A phenylalanine at the end of a leucine-rich helical stretch was the most distinctive residue of this site on the target, a type II toxin-antitoxin system RatA family toxin from Pseudomonadota. The starting design was an 89-residue helical minibinder.

Target sequence: MGQCRMREVKRSALVSKPPSELFALINDIESYPQFLPWCTHARVQSRSQREIVATLGVRRGALHGEFTTRNTLEPERSIRMQLVSGPFRTLQGEWRLTPIESNGCRVELTMRFAFRNPLTALLFDSQFAGTIGSLLDAFVARAGARP

Starting binder: GAPPTEEQLRQFFPDDLDEPYRLYELLKENESLDSERMTAAIASVYKGLRLGLVDDDEFVEGMRESFADLGFSDEDIEFVARVWRELRQ

Structure prediction before any mutation:
Amino acid sequence: MGQCRMREVKRSALVSKPPSELFALINDIESYPQFLPWCTHARVQSRSQREIVATLGVRRGALHGEFTTRNTLEPERSIRMQLVSGPFRTLQGEWRLTPIESNGCRVELTMRFAFRNPLTALLFDSQFAGTIGSLLDAFVARAGARP
Amino acid sequence: GAPPTEEQLRQFFPDDLDEPYRLYELLKENESLDSERMTAAIASVYKGLRLGLVDDDEFVEGMRESFADLGFSDEDIEFVARVWRELRQ
Repeated sequence: MGQCRMREVKRSALVSKPPSELFALINDIESYPQFLPWCTHARVQSRSQREIVATLGVRRGALHGEFTTRNTLEPERSIRMQLVSGPFRTLQGEWRLTPIESNGCRVELTMRFAFRNPLTALLFDSQFAGTIGSLLDAFVARAGARP
Repeated sequence: GAPPTEEQLRQFFPDDLDEPYRLYELLKENESLDSERMTAAIASVYKGLRLGLVDDDEFVEGMRESFADLGFSDEDIEFVARVWRELRQ
């Protein structure tokens, strides 16, 4: 009947690492299951200088699923994510990396999504938004970890 | 069907389990619903009752999409949808 509500999640952080390091970490998609508890698997279907197509598996209690994005890359500056397939009417995201000082980076994440089905949205909308909201913190923690 | 565990219900109902157990009483006659599918059915009926604009097709498709991994039969989904529809009246 009605369309599902669009949700937007925005987060930003300052990191004492250069944009190149954050860019590489964000694009190392096969490593996501190692440090994102919700991520059950990650597959890269294709990869080029300017584009990655990848599928992520999600597990949150009774919710199990996959979604696939096409990520358009501006080296060390941005990663724009667009939906290829999944239970969403829309899924869009952007990482922006801005250098600061001699060895730092402002990292910004914006994600917008709406599930295709309104019952699905009522069941899982807040959980997925919370998962996305923790995403930047997870990458900041992984970037900051030292041997 | 088999009753849900408290842990299963708390994934959808962190504060109050009285209403979920009342819904179980209406759904338990379907013997093919195991504990996990029963939890999904309860959550779907409860959430569906709070959606003013959800129609029958949206309810059925939402269950299929949300719980695809649980292996609901079409007959089980139809049963759950009937319980939801009756409670809407």

All structures and binding outcomes here were computed, and only experiments could confirm them.

That phenylalanine, target F124, and its neighbour L123 lay against binder F12 and F67. Binder F59 met target L119, while binder K47 and L51 shared target L122. Binder Q11, E58, S66 and D69 made hydrogen bonds to target A62, N117, T120 and H64, respectively. Each design was compared with the parent sequence, meaning the best design up to that point.

The first design carried L53K, at a binder loop leucine that had no consistent contact with the target. The variant showed poorer predicted binding and was set aside. It could not be placed reliably on the target, so the contacts offered no explanation.

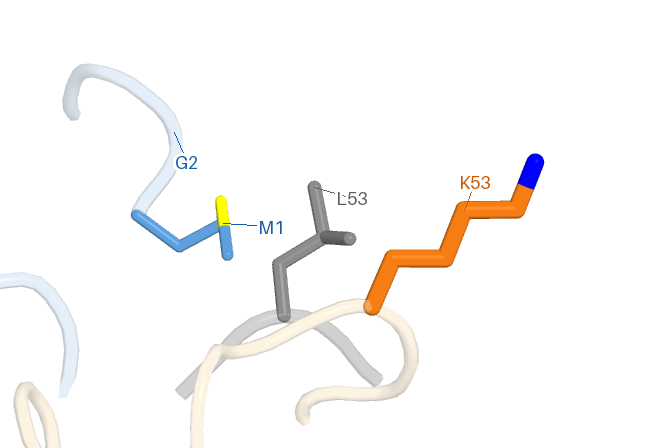
L53K overlaid on the parent's pose near target M1 and G2, with the old side chain in gray, the new one in orange and target residues in blue. The close-ups each come from a single predicted structure, whose polar contacts are dashed; the text follows the consensus of the predictions, so the two can differ.

E65Q removed the charge from a helix 4 glutamate that grazed target R116, N117 and T120. Computationally, this binder bound unfavorably compared with the parent sequence. No dependable complex emerged, but the loss of an attraction to the positively charged target R116 was a plausible cause.

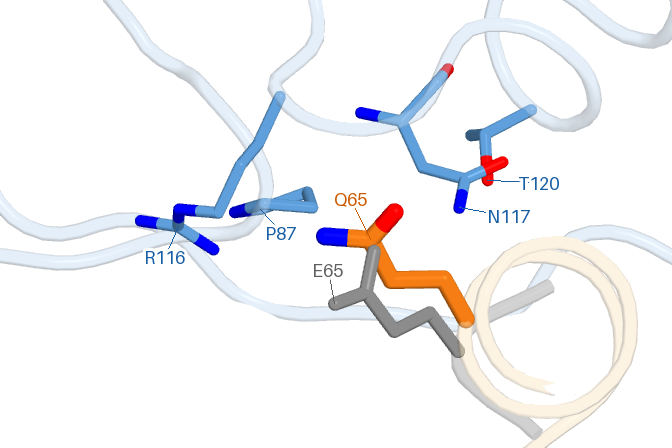
E65Q overlaid on the parent's pose, with target P87, R116, N117 and T120.

E58Q made the same exchange earlier in helix 4, where the glutamate rested against target M1 and P118 and hydrogen-bonded through its backbone to target N117. The variant's modelled grip was about as tight as before, and the parent sequence stayed. Q58 kept the P118 contact and the hydrogen bond, though not the M1 contact. A backbone bond needs no side-chain charge, which probably explained the tolerance.

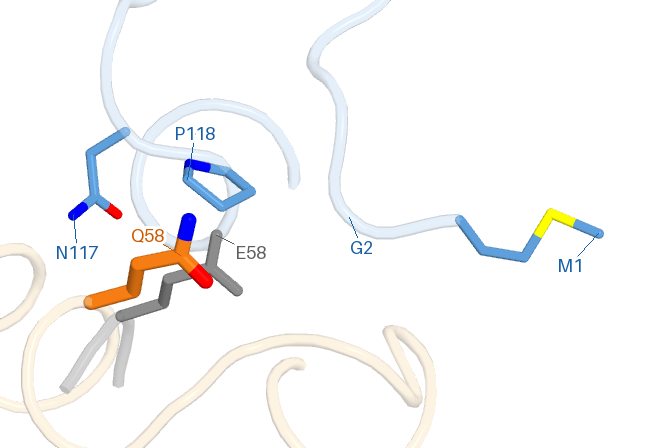
E58Q beside target M1, G2, N117 and P118.

L51F put an aromatic ring in place of the helix 3 leucine that leaned on target L122. The prediction was a large gain in binding, and this design became the parent sequence. F51 touched target M1 as well as L122. Nearby, binder S44 settled against target L119, and binder L53 against target P118 and L119. The larger, flatter side chain may have helped this whole part of the binder seat on the hydrophobic stretch.

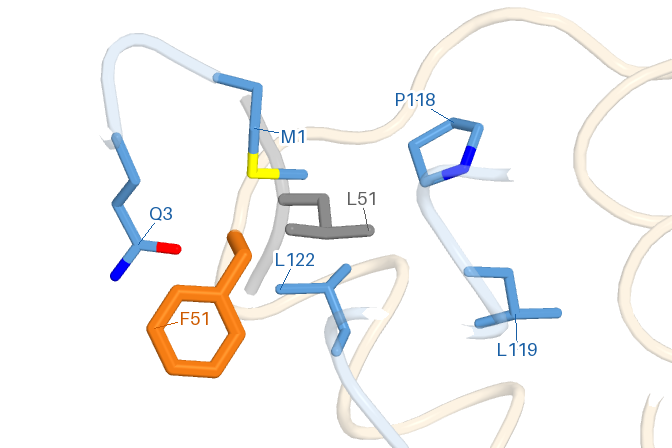
L51F among target M1, Q3, P118, L119 and L122.

E65K reversed the charge of a glutamate that, in the new parent sequence, formed a salt bridge with target R116 and a hydrogen bond with target T120. For this binder, the substitution was predicted to hinder binding severely. The variant had no convincing bound arrangement. Lysine would have put a positive charge beside the arginine, presumably turning attraction into repulsion.

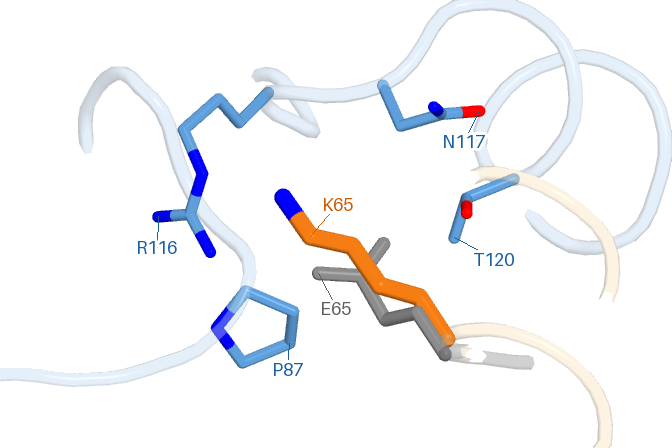
E65K superimposed on the parent's pose, with target P87, R116, N117 and T120.

K47S shortened a helix 3 lysine that lay against target L122. The variant showed essentially unchanged binding in the calculation and was not kept. S47 only brushed target L119, L122 and L123. Binder S44 and L53 lost their packing, while binder V54 gained a contact with target P118. The lysine's contact seemed dispensable, or else the rearrangement made up for it.

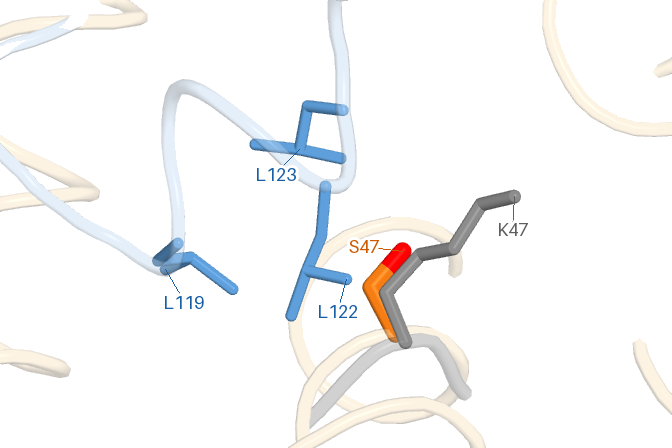
K47S facing target L119, L122 and L123.

F51W enlarged the binder ring that touched target M1 and L122. In the computed comparison, the binder carrying it bound far less favorably than the parent sequence. W51 still met L122 but no longer met M1. That change alone hardly explained so large a drop, though the bulkier indole may have fitted the space poorly.

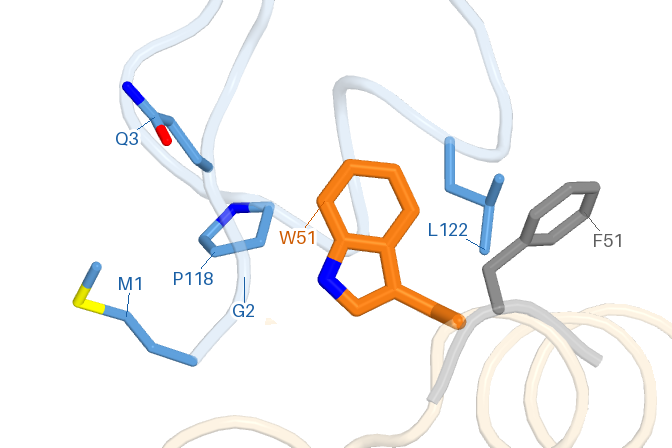
F51W with target M1, G2, Q3, P118 and L122.

G62N added a polar side chain at a helix 4 glycine in light contact with target N117, L119 and T120. The predicted grip was much looser than before, and no reliable placement was found. Glycine lets a helix approach another surface very closely, so there was probably no room for asparagine.

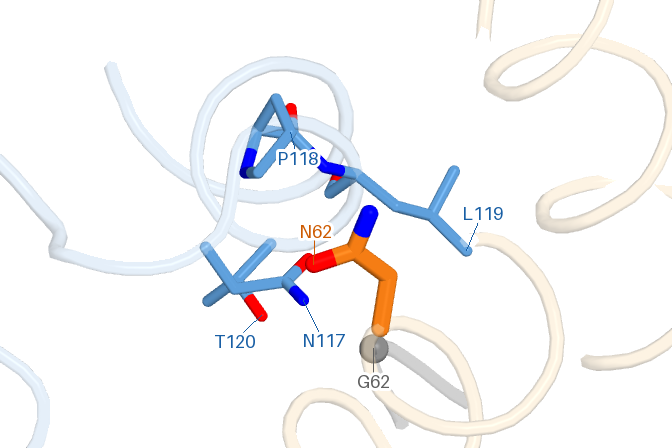
G62N overlaid on the parent's pose, next to target N117, P118, L119 and T120.

L53K was then tried in the F51 background, where the loop leucine lay against target P118 and L119. The predicted call was enhanced binding, and the substitution joined L51F in the parent sequence. K53 made no lasting target contact, and binder S44 lost its contact with target L119, so the contacts did not account for the gain. Since the same substitution had fared worse in the starting design, its effect appeared to depend on the residue at binder position 51.

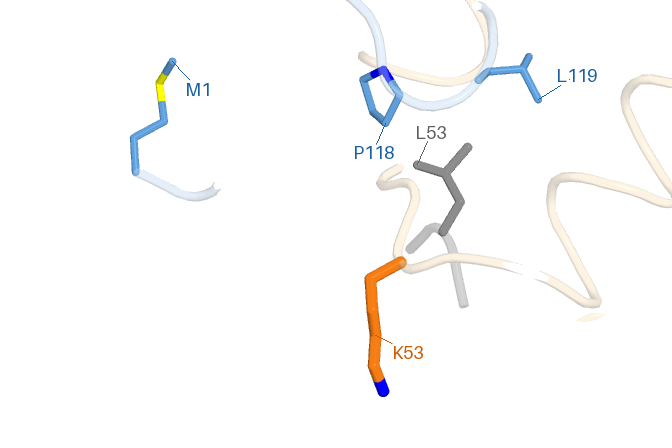
L53K near target M1, P118 and L119.

G48P replaced a helix 3 glycine that just reached target L119. For this binder, proline was predicted to help binding, and it was carried forward with L51F and L53K. P48 nestled against target L119 and L122, and binder S44 regained L119, although binder E65 lost its hydrogen bond to target T120. Proline often disrupts helices, but here its compact ring seemed to supply useful nonpolar surface against the leucines. It may also have stiffened the backbone.

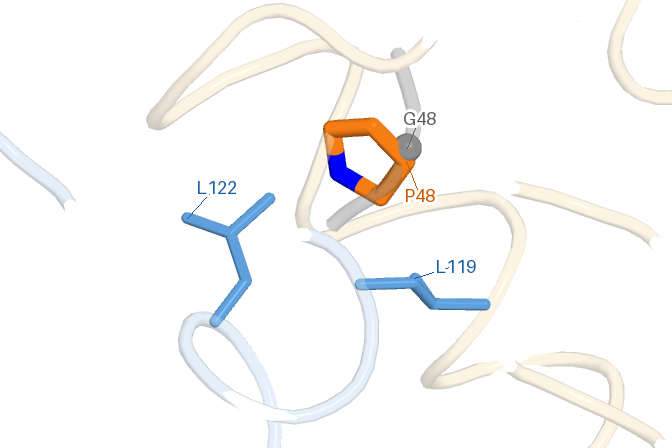
G48P beside target L119 and L122.

G62V placed a branched, nonpolar side chain at the helix 4 glycine that skimmed target N117, L119 and T120. The variant showed far poorer predicted binding. V62 touched target P118 and made a backbone hydrogen bond to target N117, but the binder shifted. Binder E36 gained a salt bridge to target R59 and a contact with target G61, and binder F59 met target M1, while binder Q11 lost its hold on target G61, A62 and Q127. With both asparagine and valine disfavored, size looked a likelier problem than polarity.

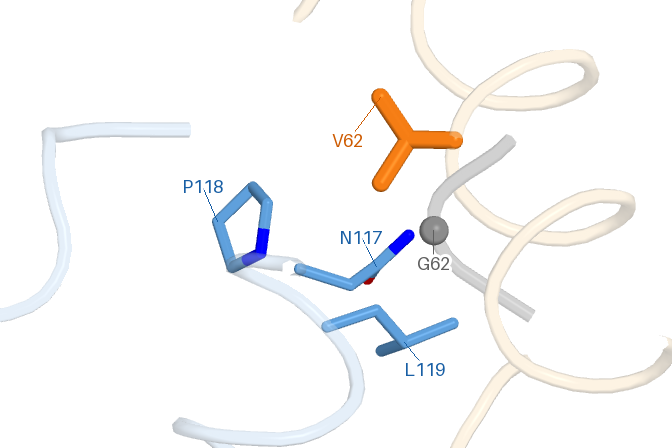
G62V with the parent binder overlaid on the new pose, beside target N117, P118 and L119.

K47Y put an aromatic ring where the helix 3 lysine rested on target L122. Computationally, this design bound less favorably than the parent sequence. Y47 reached target L122 and L123, and binder E36 paired with target R59, but binder S44 came away from target L119. As serine had been tolerated earlier, the ring's bulk may have disturbed the seating of helix 3 despite the extra contacts.

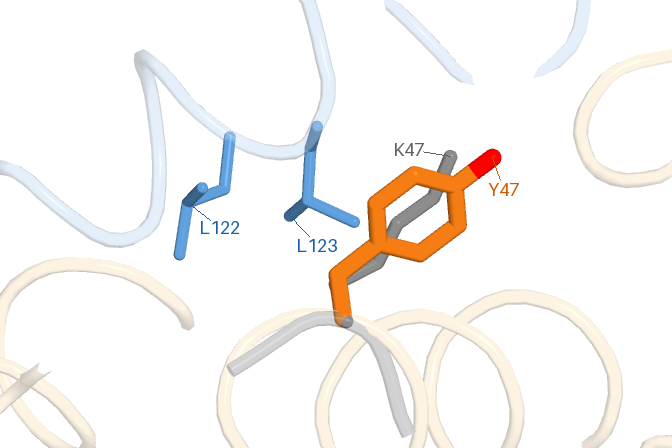
K47Y alongside target L122 and L123.

G52V altered a binder loop glycine that made only glancing contact with target L122. The variant's expected grip was far looser than before, and its position on the target remained uncertain. Glycines just after helices often adopt backbone angles that suit valine badly, so the cost may have arisen in the binder's own turn.

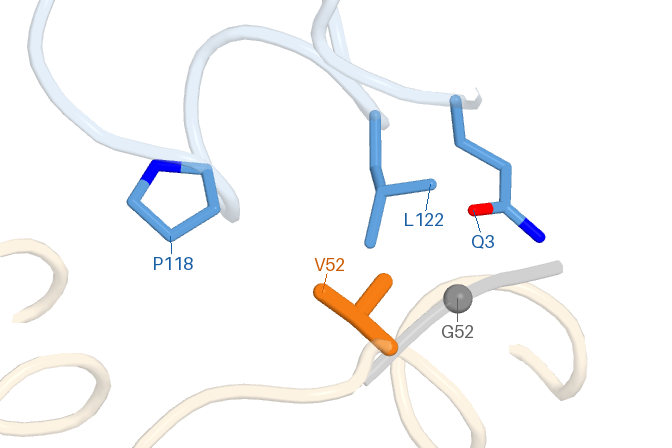
G52V superimposed on the parent's pose, with target Q3, P118 and L122.

F51L restored the original leucine at a position where the phenylalanine by now only grazed target L122. The prediction was sharply reduced binding, with no trustworthy complex to inspect. The ring's sparse contacts did not explain this. It may have shaped the end of helix 3 and the adjoining loop in a way that neither leucine nor tryptophan could.

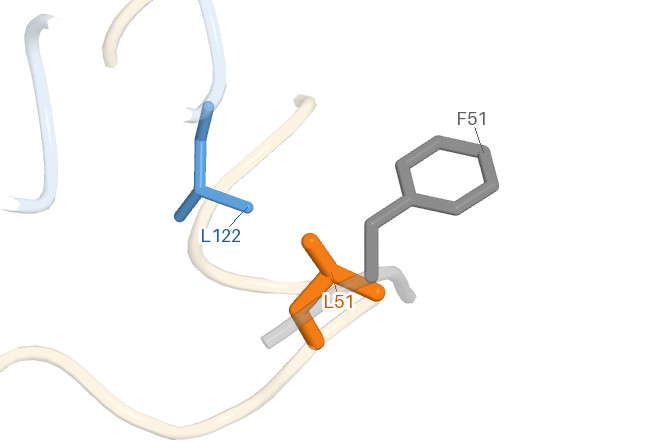
F51L overlaid on the parent's pose beside target L122.

E65D kept the negative charge but shortened the helix 4 glutamate, which at this stage lightly touched target R116 and N117. For this binder, the substitution was computed to hinder binding greatly. D65 brushed only N117. Binder Q11 lost its hydrogen bond to the backbone of target A62, while binder E36 gained a salt bridge with target R59. Together with the glutamine and lysine results, this suggested that both charge and reach mattered.

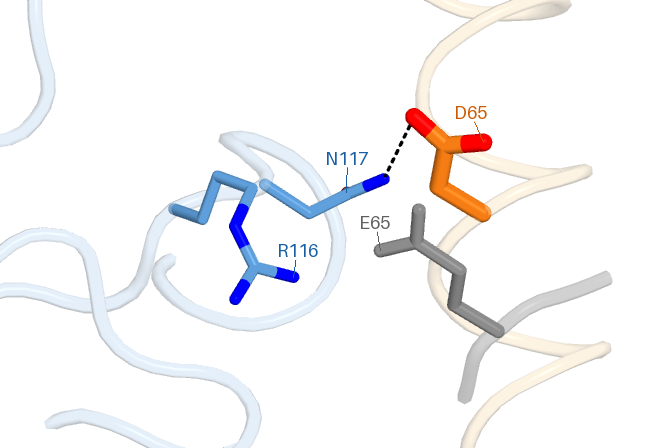
E65D near target R116 and N117.

E25D shortened a glutamate in binder helix 2 that had no persistent target contact. The variant showed about the same predicted binding, and the parent sequence was retained. D25 also stayed clear of the target, as might be expected of a conservative change away from the interface.

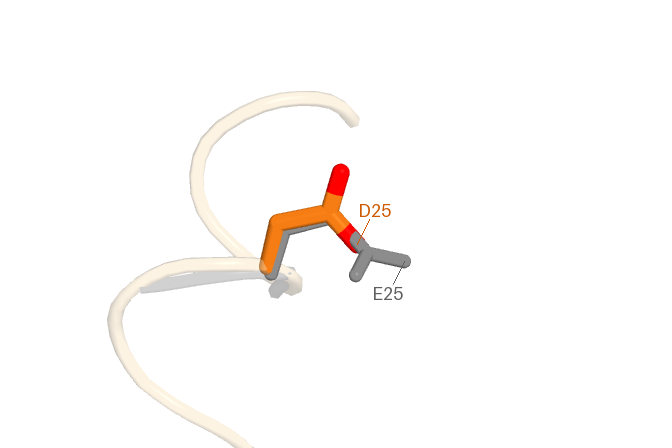
E25D, with no target residue near enough to be drawn.

The best design overall combined G48P, L51F and L53K. It was predicted to bind far better than the starting design, and its interface was modelled with confidence.

Final binder: GAPPTEEQLRQFFPDDLDEPYRLYELLKENESLDSERMTAAIASVYKPLRFGKVDDDEFVEGMRESFADLGFSDEDIEFVARVWRELRQ

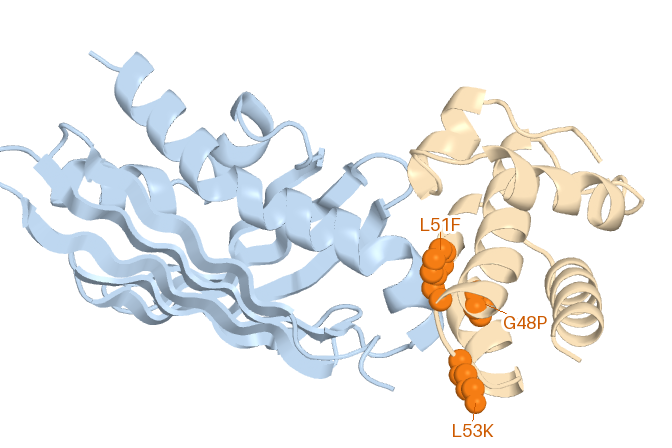
The whole final complex, with the target in pale blue, the binder in pale orange and the side chains changed by G48P, L51F and L53K as orange spheres.

For this target, the predictions favored close nonpolar cover of the helical patch formed by P118, L119, L122, L123 and F124. Binder F12 and F67 supplied aromatic rings against target L123 and F124, while binder S44, P48, V54 and F59 gathered around target L119, and binder K47 and P48 met target L122. Around that core, binder Q11 hydrogen-bonded to target A62 and Q127, binder S66 to target T120, and the backbone of binder E58 to target N117, with binder D69 resting on target H64. Most of these positions were never varied, so their roles were inferred from the modelled contacts alone.

Among the binder positions tested, the predictions favored a compact proline at 48, phenylalanine at 51, lysine at 53 once F51 was present, and a full-length glutamate at 65 near target R116. Serine at 47, glutamine at 58 and aspartate at 25 were tolerated. They argued against replacing the glycines at 52 and 62, putting tyrosine at 47, using leucine or tryptophan at 51, and neutralizing, reversing or shortening the acidic side chain at 65.